The target is an Lrp/AsnC family transcriptional regulator from Thalassovita.

Target sequence: MTTCVFVQIRCKPGTTYEVAEEIALREIHSELFSTSGEFDLLMKLYIPGGEDVGKYINENVRNIAGIERTLTTLTFKAF

Starting nanobody, numbered sequentially along the chain: QVQLVESGGGLVQPGGSLRLSCAASGFKYFAPRMAWFRQAPGKEREGVSWLRVFFGITTYVDSVKDRFTISRHNANNTVYLQMNMLKPEDTAIYYCAAYKAKTYDGTNEADVYWGQGTQVTVSS

All structures and binding outcomes here were computed from models of the complex, and none was measured.

The first variant made the change F54G in the nanobody's CDR2 and was predicted to destabilize the complex. F54 had rested against A20, E21 and A24 of a target helix. Small alanine side chains leave room for a nonpolar partner, and glycine probably left that surface uncovered while loosening the loop. The variant could not be placed reliably on the target, and the starting design remained the running best.

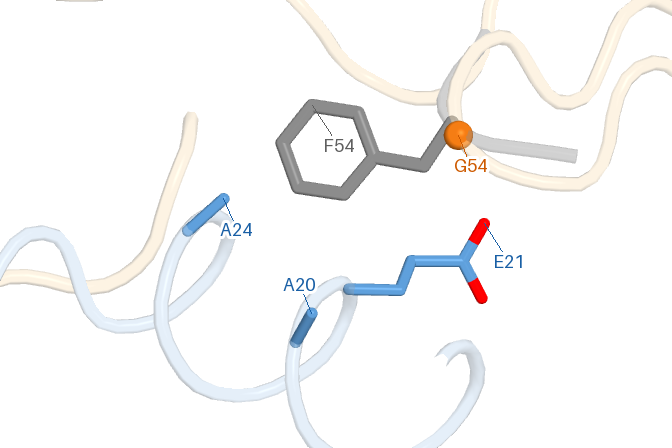
F54G is laid onto the earlier pose beside target A20, E21 and A24, with the old side chain in gray, the new residue in orange and target residues in blue. Each close-up shows one of several predicted models, with close polar atoms joined by dashes; the discussion ignores those that don't recur across predictions.

F55D, at the next CDR2 position, was expected to reduce affinity. The phenylalanine had lain against target Y17, E18 and E21. The variant's binding mode was uncertain, but aspartate would offer little to the tyrosine ring and bring a negative charge close to the glutamates.

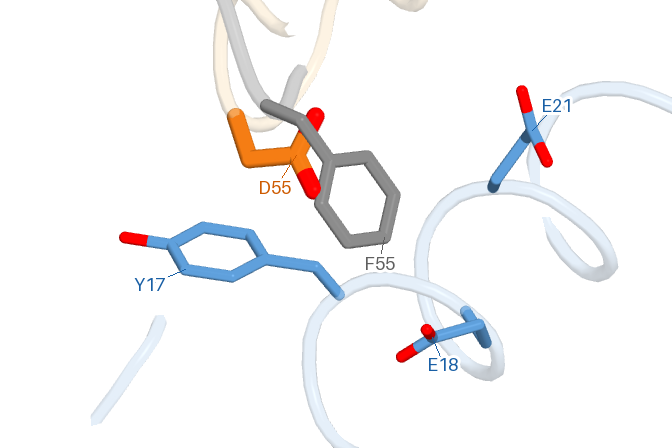
F55D is shown with target Y17, E18 and E21.

With R33A in CDR1, predicted affinity decreased sharply. R33 had both leaned against target E21 and formed a salt bridge with it. Alanine removed reach and charge together, so either loss could have mattered, and the model gave no dependable arrangement to distinguish them.

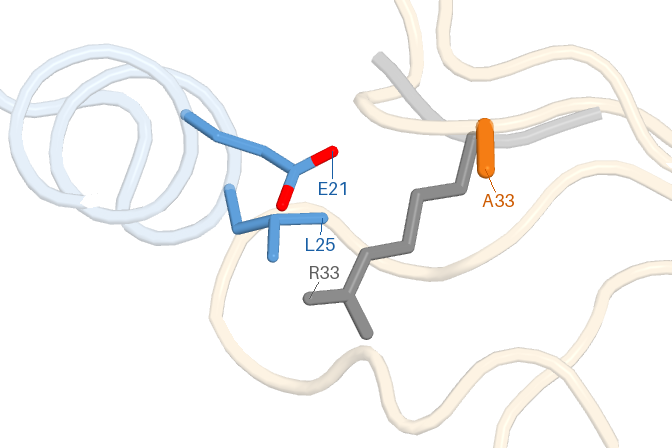
R33A is laid onto the earlier pose near target E21 and L25.

The F55R variant was expected to be a weaker binder than the running best. A positive charge might seem suited to target E18 and E21, which F55 had touched along with Y17, yet no convincing pose emerged. Since both charges had fared poorly here, the position probably needed nonpolar contact with the tyrosine and the glutamates' methylene groups.

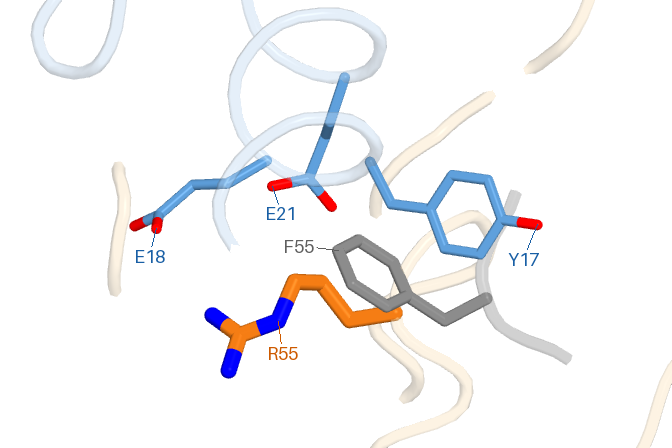
F55R is shown with target Y17, E18 and E21.

T103E, in CDR3, left predicted affinity essentially unchanged. Neither threonine nor glutamate made a persistent contact with the target, which may explain why the added charge was tolerated. The change was not kept.

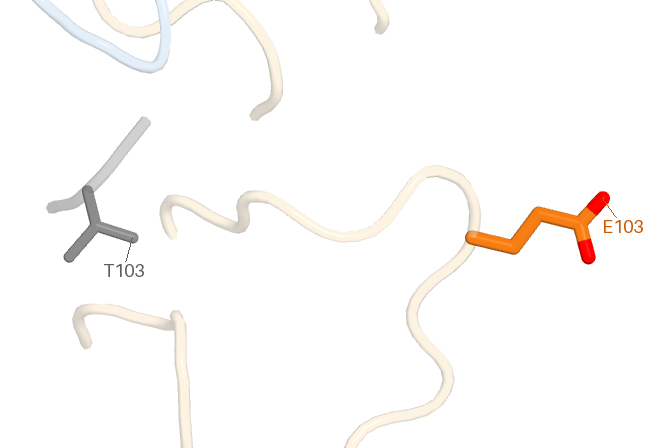
T103E is shown with the old binder laid onto the new pose and no target residue close enough to draw.

Together, K28S, R52M and T103I were predicted to destabilize the complex. In the nanobody, K28 had only grazed target E27 and T103 had lacked a lasting contact, whereas R52 in CDR2 had formed salt bridges with target E18 and E21. Neutral methionine cannot replace those bridges, making it a plausible cause. However, the variant's placement was unreliable, and the changes were not separated.

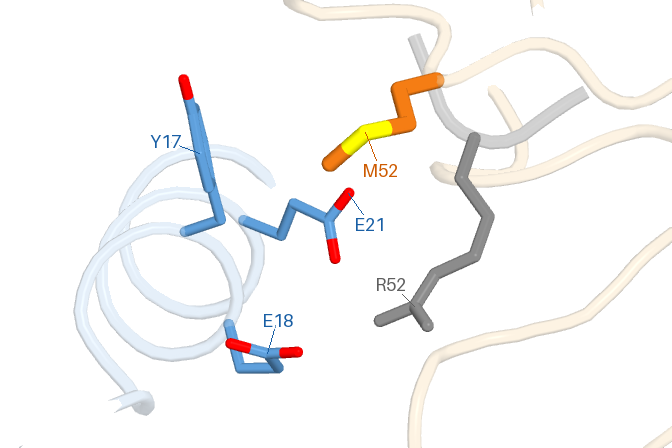
R52M is shown with target Y17, E18 and E21.

Predicted affinity decreased with the combination Y29D, Y99S and Y104W. Nanobody Y29, in CDR1, had covered target E27, H29 and S30, where a loop enters a strand, and had hydrogen-bonded to the backbone of target H29. In CDR3, Y99 had only brushed target L25, and Y104 had made no consistent contact. Trading a ring for a negative charge near target E27 may have been costly, though the pose was unresolved and any of the changes could have contributed.

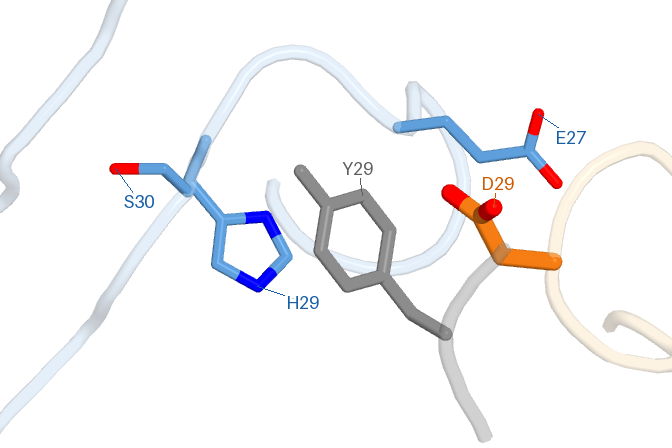
Y29D is shown with target E27, H29 and S30.

A variant carrying Y29W, R52E and Y104W was expected to be a much weaker binder. R52E put a negative charge where arginine had paired with target E18 and E21, probably turning attraction into repulsion. Tryptophan at nanobody position 29 also demanded more room beside target H29 and S30, while Y104 had no regular contact to lose. With no trustworthy pose, the loss could not be assigned to one change.

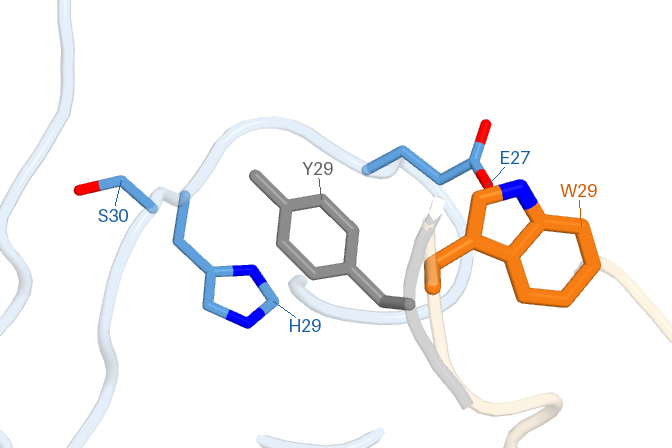
Y29W is laid onto the earlier pose beside target E27, H29 and S30.

Combining Y29L, R33V and Y104N was expected to reduce affinity. Leucine lacked the flat ring and hydroxyl that Y29 had presented to the target loop, and valine lacked the length and charge that R33 had brought to target E21. Nanobody Y104 had not been steadily engaged. Both CDR1 changes were plausible causes, but the variant's orientation was too uncertain to tell.

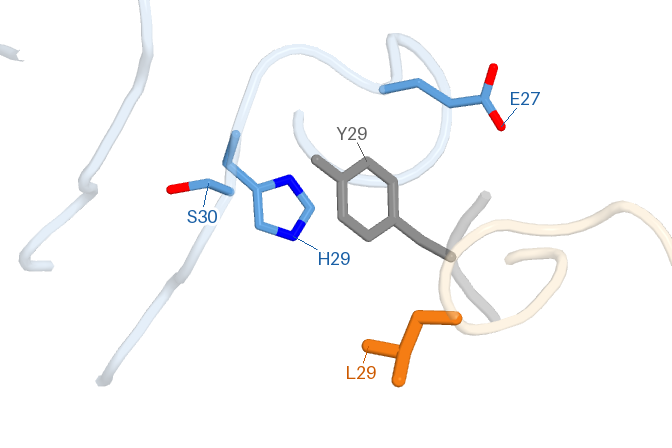
Y29L is laid onto the earlier pose beside target E27, H29 and S30.

F54I was predicted to stabilize the complex, and this variant replaced the starting design as the running best. Where phenylalanine had met target A20, E21 and A24, isoleucine met Y17, A20 and E21, shifting the contact toward the start of the helix. Set beside the glycine result, this suggested that the position needed nonpolar bulk and that a compact, branched side chain fitted better than a ring.

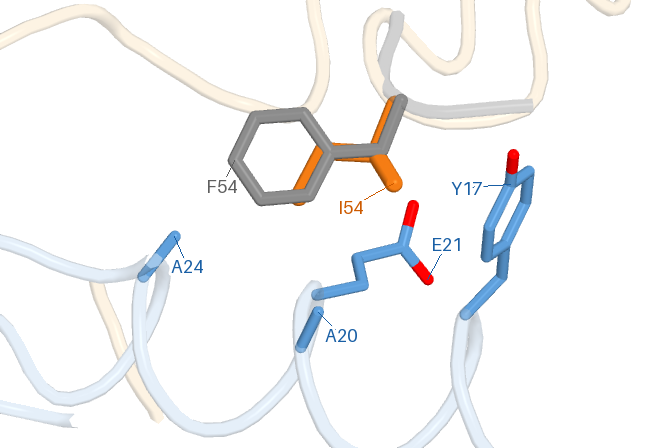
F54I is shown with target Y17, A20, E21 and A24.

F55D, now made alongside I54, was expected to reduce affinity greatly. F55 had still been lying against target Y17, E18 and E21, and aspartate again left the binding mode undefined. The repeated loss supported the inference that this acidic patch disfavors a short carboxylate in place of a hydrophobic side chain.

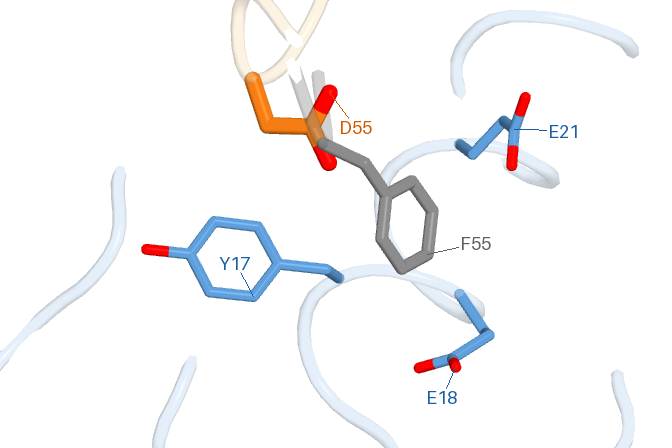
F55D is shown in the I54 background with target Y17, E18 and E21.

The CDR3 change K100Y was predicted to destabilize the complex severely. K100 had made only glancing contact with target L25, too little to explain so large an effect. A rigid ring may have crowded the end of the helix, or the positive charge may have mattered near this acidic surface, but the variant gave no reliable structure in which to check.

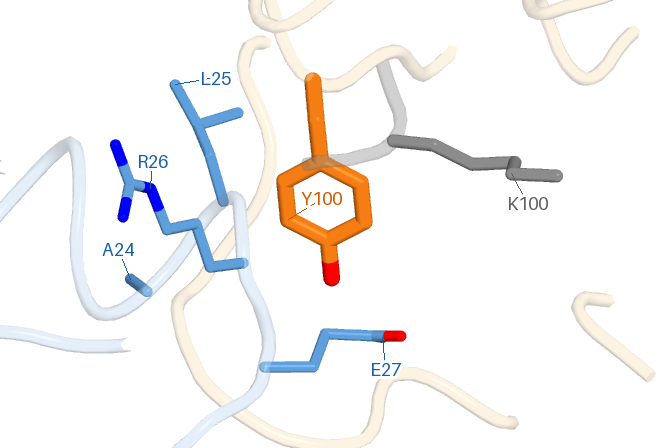
K100Y is laid onto the earlier pose near target A24, L25, R26 and E27.

Predicted affinity increased with Y29F, which was carried forward. In the running best, nanobody Y29 had rested on target H29 without its earlier hydrogen bond. Phenylalanine kept that contact and added target S30, suggesting that the hydroxyl was dispensable and the ring fitted better without it. Elsewhere, nanobody K100 gained a salt bridge to target E27, while nanobody R33 lost its bridge to target E21. That bridge was evidently not essential in the model, so the earlier cost of R33A may have owed much to lost side-chain length.

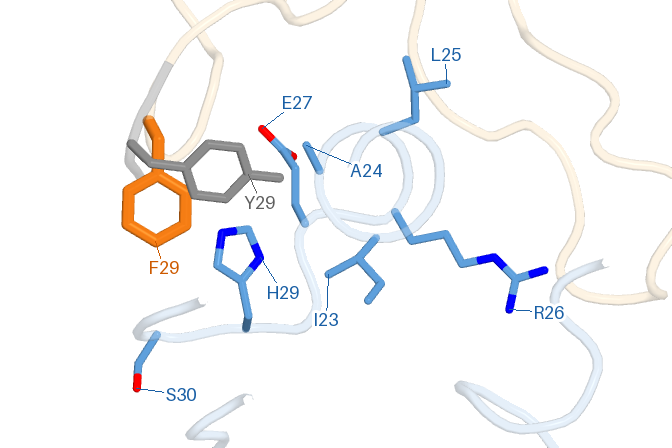
Y29F is shown with target I23, A24, L25, R26, E27, H29 and S30.

F55L was expected to enhance affinity and joined I54 and F29 in the running best. Leucine touched the same target residues as phenylalanine, Y17, E18 and E21, while neighboring nanobody I54 lost contact with E21. These contacts did not explain the gain by themselves, although leucine may have followed the helix surface more closely. Together with the aspartate and arginine results, the outcome pointed to a need for hydrophobic character without a need for aromaticity.

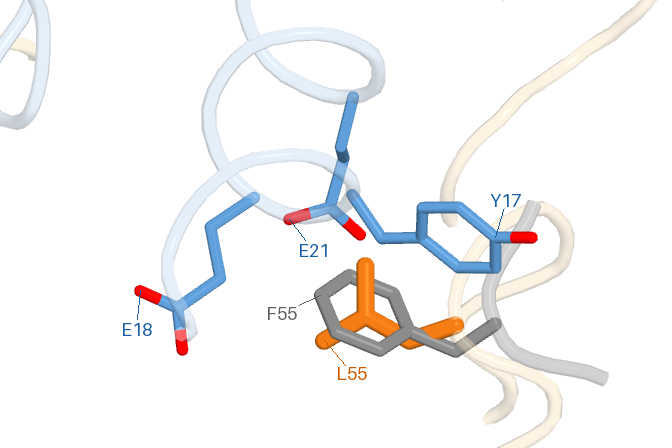
F55L is shown with target Y17, E18 and E21.

With P32F in CDR1, the nanobody was expected to be a far weaker binder. Proline had nestled against target A24 and L25, supplying a small nonpolar surface while restraining its own loop. Phenylalanine could have been too large for that space or could have altered the loop's shape. Both explanations remained tentative because the variant could not be positioned with confidence.

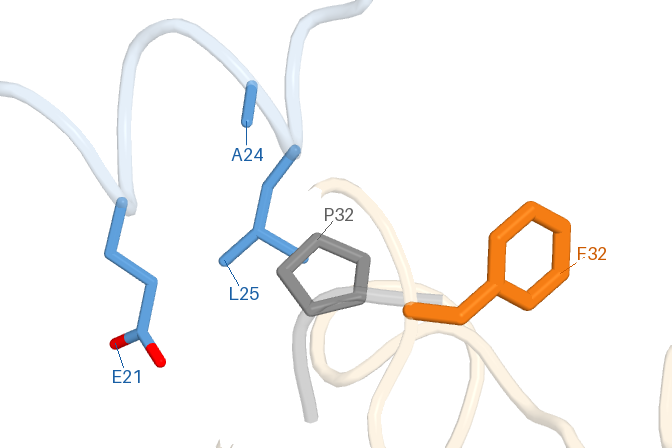
P32F is shown with target E21, A24 and L25.

A101R, in CDR3, made no appreciable difference to predicted affinity and was not retained. Like alanine, arginine lay against target L25 and R26 and formed a backbone-to-backbone hydrogen bond with L25. It added a salt bridge to target E22, but the backbone of nanobody Y104 lost a hydrogen bond to target N63. The gain and loss may have offset each other, or the new bridge may have been worth little, as is common for pairs exposed to water.

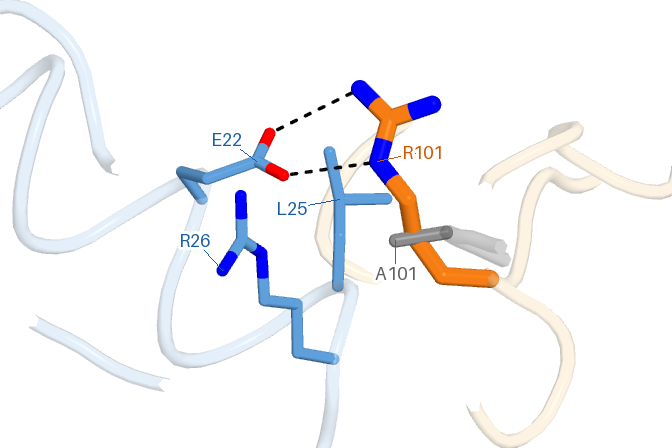
A101R is shown with target E22, L25 and R26.

The changes F29H, D105S and N108H were together predicted to stabilize the complex, and the variant became the running best. The nanobody's new histidine at position 29 preserved the ring contacts with target H29 and S30 and added hydrogen bonds to target H29, including to its backbone. In CDR3, D105 had skimmed target N63, whereas serine made no lasting contact. N108 had hydrogen-bonded to target R26, whereas H108 only lightly met target E22, R26 and N63. Nanobody K100 also settled against target E27, and the backbone bond from nanobody Y104 to target N63 disappeared. A ring able to form hydrogen bonds is an appealing explanation, but no variant isolated its contribution.

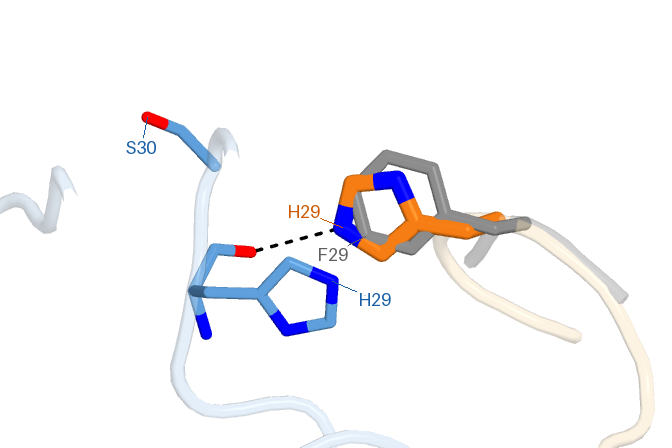
F29H is shown with target H29 and S30.

That variant was the best overall, differing from the start by Y29H, F54I, F55L, D105S and N108H. It was expected to be a much stronger binder than the starting nanobody, and its interface was modelled with confidence.

Final sequence: QVQLVESGGGLVQPGGSLRLSCAASGFKHFAPRMAWFRQAPGKEREGVSWLRVILGITTYVDSVKDRFTISRHNANNTVYLQMNMLKPEDTAIYYCAAYKAKTYSGTHEADVYWGQGTQVTVSS

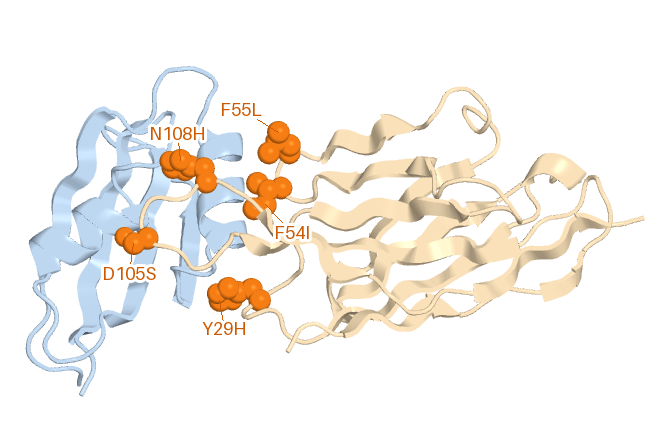
The whole final complex is shown with the target in pale blue, the nanobody in pale orange and the side chains that differ from the start as orange spheres.

For this target, the predictions favor nonpolar coverage of the helix from Y17 to R26, supported by positive charges near its acidic residues. Medium-sized aliphatic side chains suit CDR2, with I54 against target Y17 and A20 and L55 against target Y17, E18 and E21. In CDR1, compact P32 fits against target A24 and L25, and long R33 reaches target E21 and L25. Nanobody R52 pairs with target E21 and nanobody K100 with target E27, although R52 was only ever changed in combination. Nanobody A101 bonds to target L25 through its backbone and gains nothing overall from becoming arginine.

Along the adjoining loop and strand, nanobody K28 engages target E27 and the backbone of target H29. Nanobody position 29 favors a modest ring against target H29 and S30, either phenylalanine or, with its accompanying changes, histidine. The predictions argue against glycine at nanobody position 54, either charge at 55, shortening R33, and bulky aromatics at 32 or 100. Less certainly, they also disfavor removing the positive charge at 52 or placing aspartate, leucine or tryptophan at 29.